# Fitting a minibinder to a DUF2750 protein

The target was a Bacteroidota protein containing DUF2750, a domain of unknown function, and the sequence used may cover only one domain of it. Its binding site combined an exposed strand, a hydrophobic patch and a helix rich in charged side chains.

Target sequence: MITKEEVASVSQLDAFARYKYFIKRVADSETIYSLSKNNELALAEIDGMKLVSIWSAPEFAKECAVNEWTDYSVIKLSLDDFKEEVGILISENAYLINVFSIKDKTGFVVKWEELWRDIDDELDEYI

Starting minibinder, 83 residues: MVYAFVDLDGGGDYFAIFDSEDAKEEALELFASEELQEYLDELAEELREETDDEEEIRYKIYQALRDALYESGLSIVGIFRAQ

The binder's second strand paired with target Val109 and Lys111. Its third helix lay across target Phe16 and Phe108 and faced the target helix carrying Glu114, Arg117, Asp118 and Asp121.

All structures and binding effects described here were computed, not measured. Each candidate was made by mutating the current lead, initially the starting design, and was compared with it.

## The helix face and the paired strand

The first candidate was Y70K + V77A. In the binder's third helix, Tyr70 had rested against target Asp14, Phe16 and Ala17, while strand residue Val77 had touched target Thr106 and paired with Val109. The predicted effect was strongly negative, and no reliable binding arrangement emerged. Losing aromatic packing or weakening the strand could have been responsible.

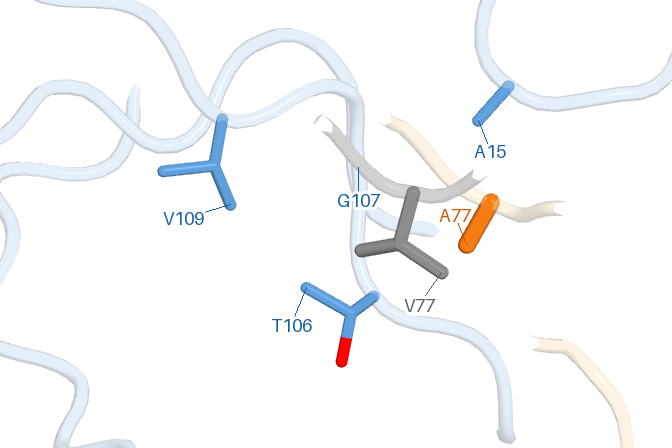
V77A near target Thr106 and Val109, with the old side chain gray, the new one orange and target residues blue. In every panel, a dashed line is a polar contact in that particular model; the discussion ignores those that don't recur across predictions.

Y62M replaced a helix tyrosine that had packed on and hydrogen-bonded to target Glu114. The predicted effect was neutral. Methionine kept the packing without the hydrogen bond, suggesting that the bond mattered little.

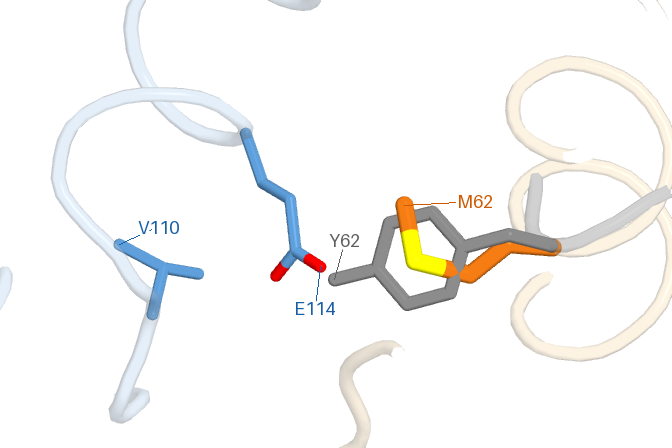
Y62M beside target Val110 and Glu114.

Y62F removed only the hydroxyl from that same Glu114 contact. The prediction was essentially unchanged. Phenylalanine still lay against the target glutamate, further evidence that uncharged bulk was enough here.

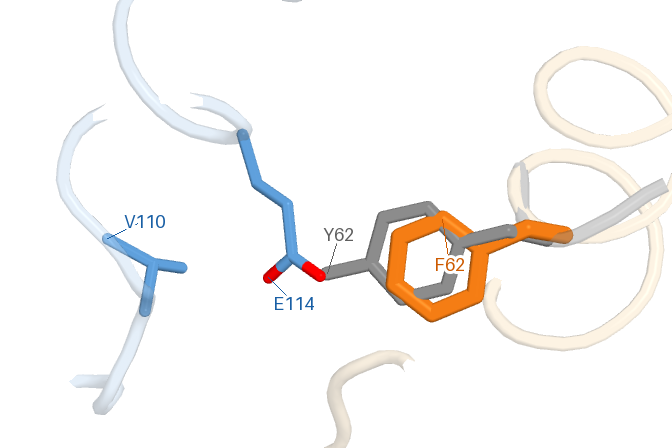
Y62F beside target Val110 and Glu114.

R81P altered the end of the binder's second strand, where arginine had made backbone hydrogen bonds to target Lys111 and Glu114 and a salt bridge to Glu114. The predicted effect was positive, making this the current lead. Proline kept the Lys111 bond and packed on Glu114, while binder Glu55 gained a salt bridge to target Arg117. Proline's ring restricts the backbone, and may have held the strand end in a suitable shape.

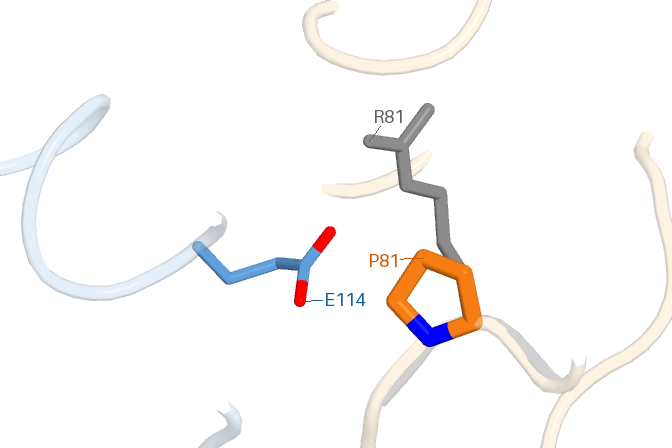
R81P next to target Glu114.

E56W + Y62K + R66F changed the binder's third helix. Glu56 had formed a salt bridge with target Arg117, Tyr62 had packed on Glu114, and Arg66 had lain against Phe16 and Phe108 while pairing with Asp118. A large negative effect was predicted, with no dependable docking. The candidate removed two bridging residues and added a charge at position 62, so the cause could not be singled out.

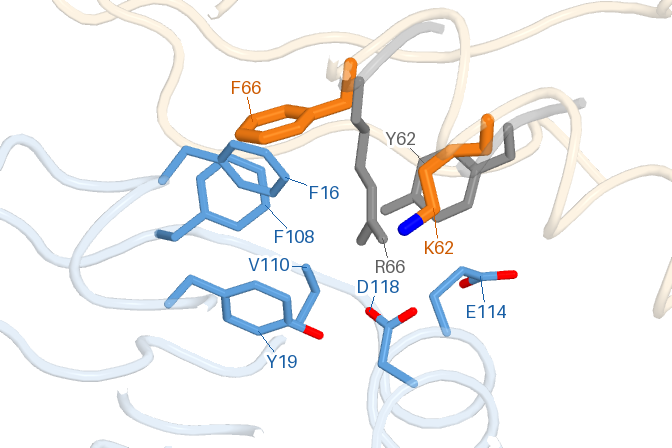
R66F and Y62K laid onto the earlier design's pose, near target Phe16, Phe108, Glu114 and Asp118.

In Y3K + F15N + R66M, the binder's loop residue Tyr3 had touched target Asp47, first-strand Phe15 had touched Met49, and Arg66 had spanned Phe16, Phe108 and Asp118. The predicted effect was negligible. Lys3 reached target Asp47 and Met49, Asn15 made no lasting contact, and Met66 packed on Phe16, Tyr19 and Phe108. Methionine's flexible, greasy chain probably suited this aromatic patch well enough to offset the missing salt bridge.

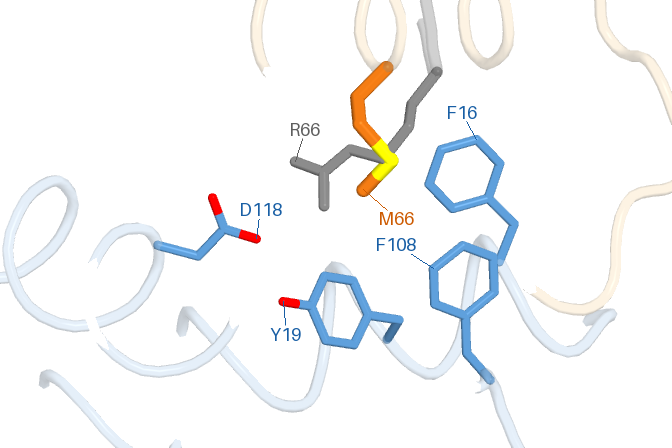
R66M among target Phe16, Tyr19, Phe108 and Asp118.

Next came E56F + K60E + F80Y. Binder Glu56 and Lys60 had formed salt bridges with target Arg117 and Asp121, respectively, and strand residue Phe80 had packed on target Leu96, Val109, Val110 and Lys111. Together, the mutations were predicted to be neutral. Both helix positions lost their contacts, but Tyr80 kept all of Phe80's partners, and binder Ile79 paired with target Val109. The two bridges appeared dispensable in this setting.

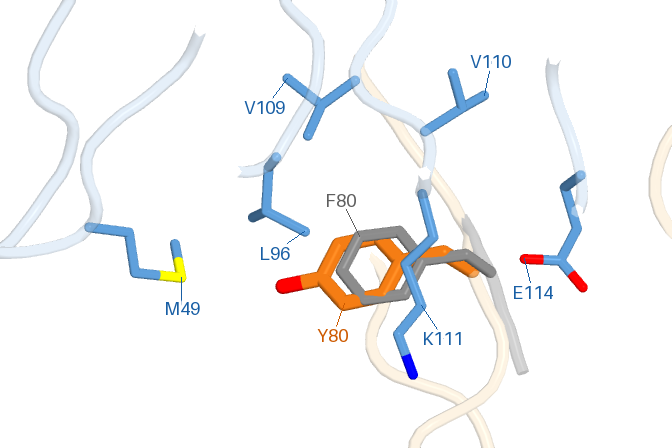
F80Y against target Leu96, Val109, Val110 and Lys111.

## Around the target's acidic helix

Y62M + Q63L changed neighbors on the binder helix: Tyr62, which had packed on target Glu114, and Gln63, which had hydrogen-bonded to Asp121. Predicted binding stayed about level. Met62 kept the packing, while Leu63 only grazed target Asp118 and Asp121. Binder Tyr59 picked up a hydrogen bond to Asp121, possibly compensating.

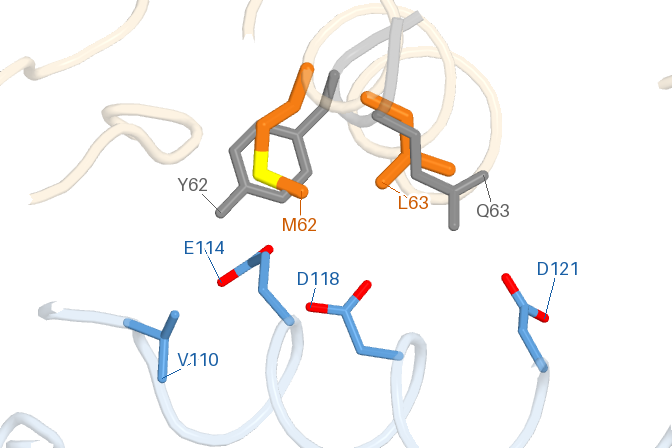
Y62M and Q63L near target Glu114, Asp118 and Asp121.

Y62R put a positive charge where tyrosine had packed on target Glu114. The predicted effect was negative. Arginine did form a salt bridge with Glu114, but it also came close to target Arg117, and binder Arg66, Phe80 and Pro81 each lost a packing contact. Repulsion and disturbed packing probably outweighed the new bridge.

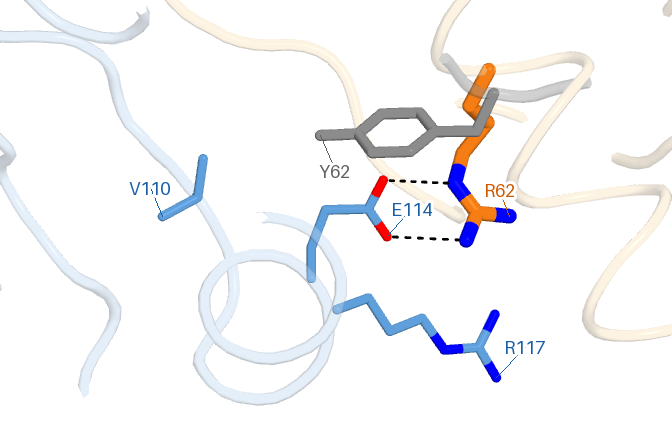
Y62R with target Val110, Glu114 and Arg117.

F15K + D19E + Q63R involved binder Phe15, which had touched target Met49, loop residue Asp19, which had no steady partner, and Gln63, which had hydrogen-bonded to target Asp121. The combination had a positive predicted effect and became the current lead. Arg63 formed a salt bridge with Asp121 as binder Lys60 lost its own. Lys15 merely brushed Met49, and Glu19 stayed free. Binder Ile76 also gained packing on target Phe108, and Ile79 paired with Val109. Arginine suited the acidic surface, though its share of the gain was not isolated.

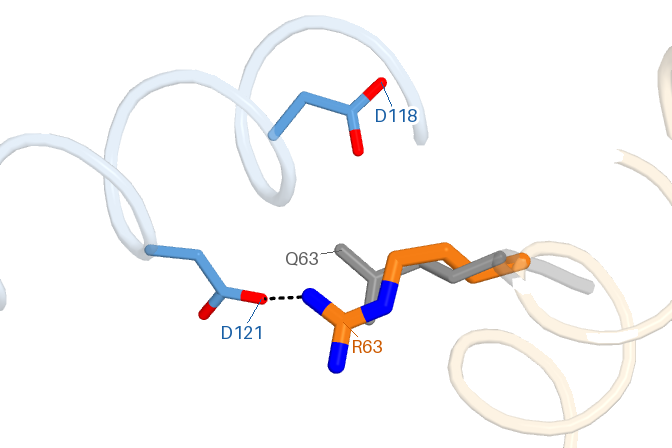
Q63R facing target Asp118 and Asp121.

## The strand edge and the binder's N-terminal loop

In V2Y + Y3F + V77N, binder Val2 had lacked a steady partner, Tyr3 had packed on target Ile46, Asp47 and Met49, and Val77 had touched Thr106 and paired with Val109. The predicted effect was neutral. Tyr2 stayed free, Phe3 kept Ile46 and Asp47, and Asn77 kept only the backbone pairing, which may have been the more important contact.

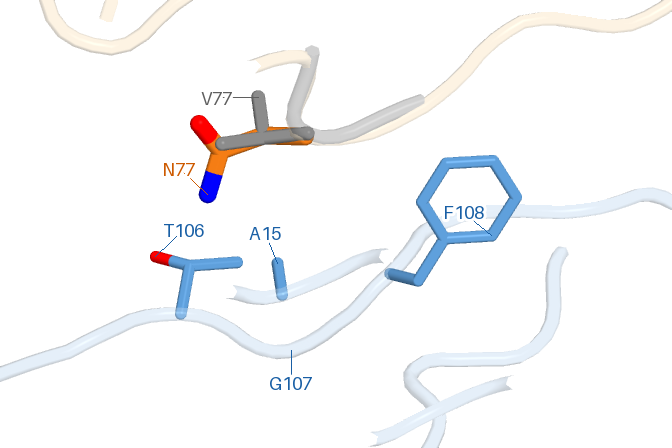
V77N near target Ala15, Thr106, Gly107 and Phe108.

M1P + V77N changed two binder residues that had both touched target Thr106, with Val77 also pairing to Val109. Here the predicted effect was positive, and the candidate took over as the current lead. Pro1 made no steady contact, Asn77 kept both of valine's contacts, and binder Ala82 replaced Gln83 in bonding to target Lys111. These small shifts did not explain the gain, and V77N had just appeared in a neutral combination.

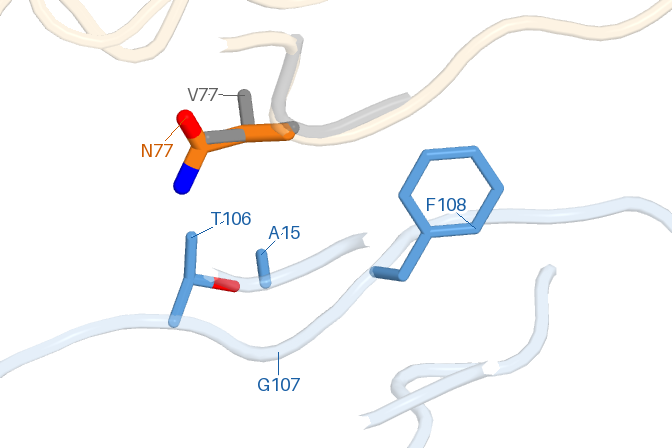
V77N beside target Thr106, Gly107 and Phe108, with Ala15 also drawn.

G78F placed a ring in the binder's second strand, where glycine had only skimmed target Phe108 and Val109. This single mutation had a sharply negative predicted effect, leaving no credible complex. Glycine's light contact probably reflected a tight space, where a large side chain would push the paired strands apart.

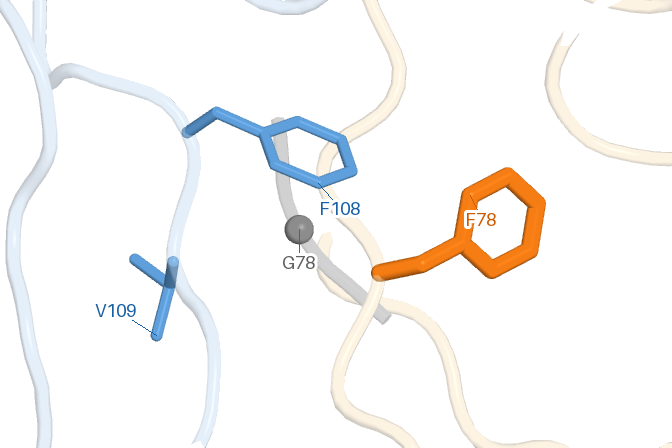
G78F against target Phe108 and Val109.

E26A + Y62R combined a first-helix position that had no steady target contact with the tyrosine packed on target Glu114. The predicted effect was strongly negative. Ala26 remained uninvolved and Arg62 again bridged to Glu114, while binder Phe5 lost its packing on target Ile46 and its backbone bond to Asp47. Y62R was the likelier cause, having already been unfavorable alone, but E26A may have contributed.

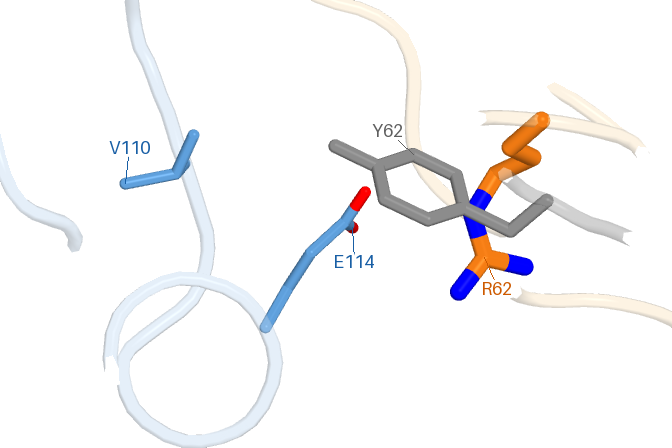
Y62R near target Val110 and Glu114.

Y3I + G78F replaced binder Tyr3, by then resting on target Thr106, and the glycine beside target Phe108 and Val109. The prediction was heavily negative, with no trustworthy placement of the binder. G78F had done the same alone, so little could be learned about Ile3.

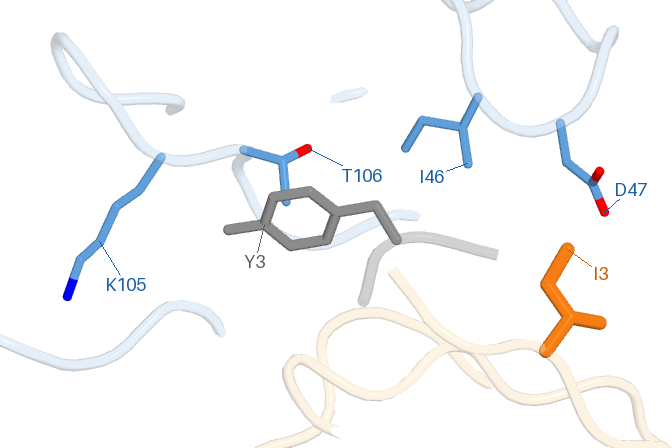
Y3I laid onto the earlier design's pose, near target Ile46, Asp47, Lys105 and Thr106.

In E56P + I76V + I79T, binder Glu56 had bridged to target Arg117, Ile76 had packed on Phe108, and Ile79 had paired with Val109. A large negative predicted effect followed, and the binder found no convincing position. Proline may have disrupted the helix, or the smaller side chains may have loosened packing around the strand.

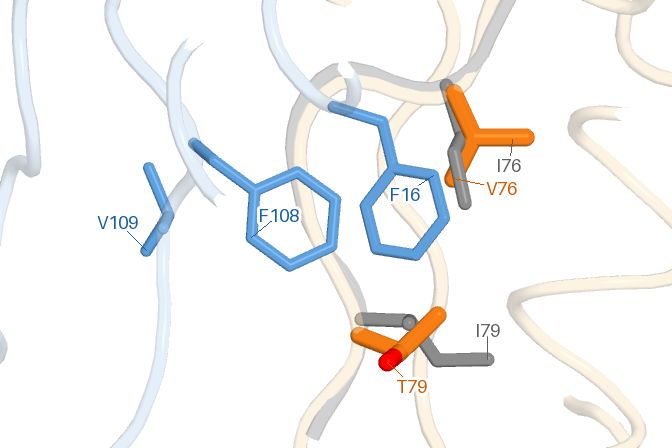
I79T and I76V near target Phe16, Phe108 and Val109.

Y3N + N77S + I79V shortened three binder side chains. Tyr3 and Asn77 had touched target Thr106, and Asn77 and Ile79 had paired with Val109. The predicted effect was negative. The Val109 pairing survived, but Asn3 only grazed target Ile46, and neither it nor Ser77 packed on Thr106. Binder Ile17 also lost target Ile46, and Ala82 lost Lys111. Backbone pairing apparently needed support from surrounding contacts.

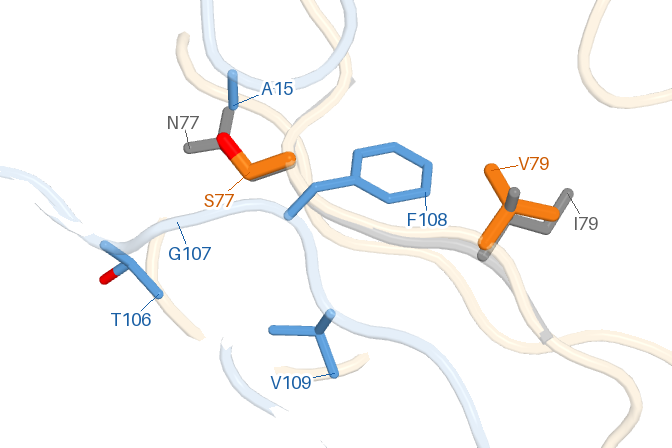
N77S and I79V along target Thr106, Gly107, Phe108 and Val109.

E19A + N77L + F80N changed binder Glu19, now bridged to target Lys105, Asn77, at Thr106 and Val109, and Phe80, seated on Leu96 and Val109 through Lys111. The predicted effect was severely negative, and no binding mode could be assigned with confidence. Trading a well-packed ring for a small polar amide was a plausible cause, although F80N was never tested alone.

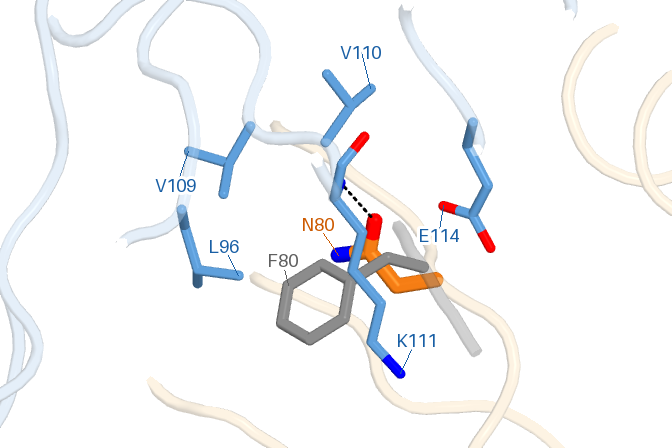
F80N by target Leu96, Val109, Val110 and Lys111.

In F5E + R63Y + I79L, binder loop residue Phe5 had packed on target Ile46, Asp47, Met49 and Leu96 and backbone-bonded to Asp47. Arg63 had bridged to target Asp121, and Ile79 had paired with Val109. The net predicted effect was neutral. Glu5 lost contact, but binder Pro1 and Tyr3 moved onto target Ile46, Asp47 and Met49, perhaps filling in. Tyr63 packed on target Arg117 and hydrogen-bonded to Asp121, and Leu79 kept the pairing.

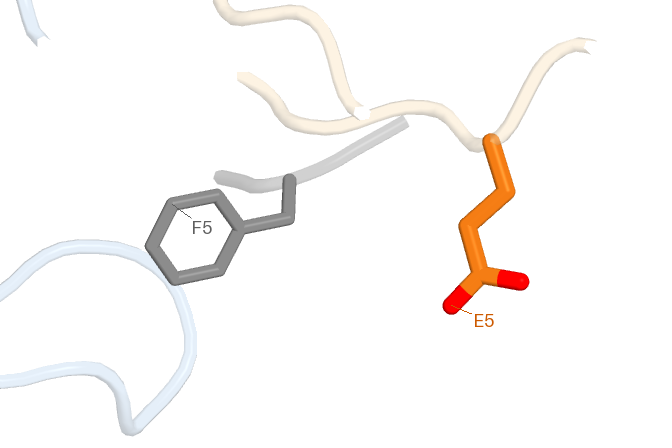
F5E with the old binder laid onto the new pose, and no target residue close enough to be drawn.

## The interface as a whole

The best design carried M1P + F15K + D19E + Q63R + V77N + R81P. It was predicted to be far better than the start, with a confidently modelled interface.

Final sequence: PVYAFVDLDGGGDYKAIFESEDAKEEALELFASEELQEYLDELAEELREETDDEEEIRYKIYRALRDALYESGLSINGIFPAQ

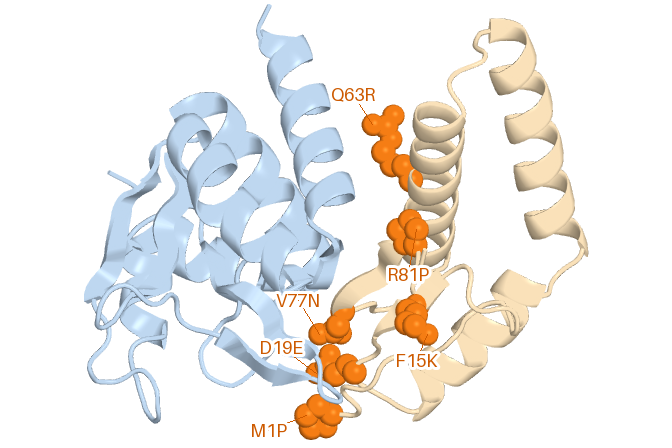
The final complex, with the target pale blue, the binder pale orange and side chains that differ from the start as orange spheres.

The predictions favored a binder strand running closely along the target's exposed edge, with positions 77 and 79 pairing to target Val109 and positions 81 and 82 bonding to Lys111. They supported glycine at 78, proline at 81 and an aromatic ring at 80, over target Leu96 and Val109 through Lys111.

On the binder helix, they favored uncharged bulk at 62 against target Glu114, and a long chain such as arginine or methionine at 66 against Phe16 and Phe108. Binder Tyr70 and Ile76 covered the rest of that aromatic patch. Tyr59 and Arg63 supplied polar partners for the target's aspartates, although position 63 also tolerated other side chains. The N-terminal loop seemed adaptable, and salt bridges from 56 and 60 were optional.

The clearest things to avoid were a bulky residue at 78 and arginine at 62, with weaker evidence against stripping the rings from 70 and 80 or putting proline in the helix. Overall, the predictions favored close strand pairing backed by hydrophobic packing over adding salt bridges wherever a charge was available.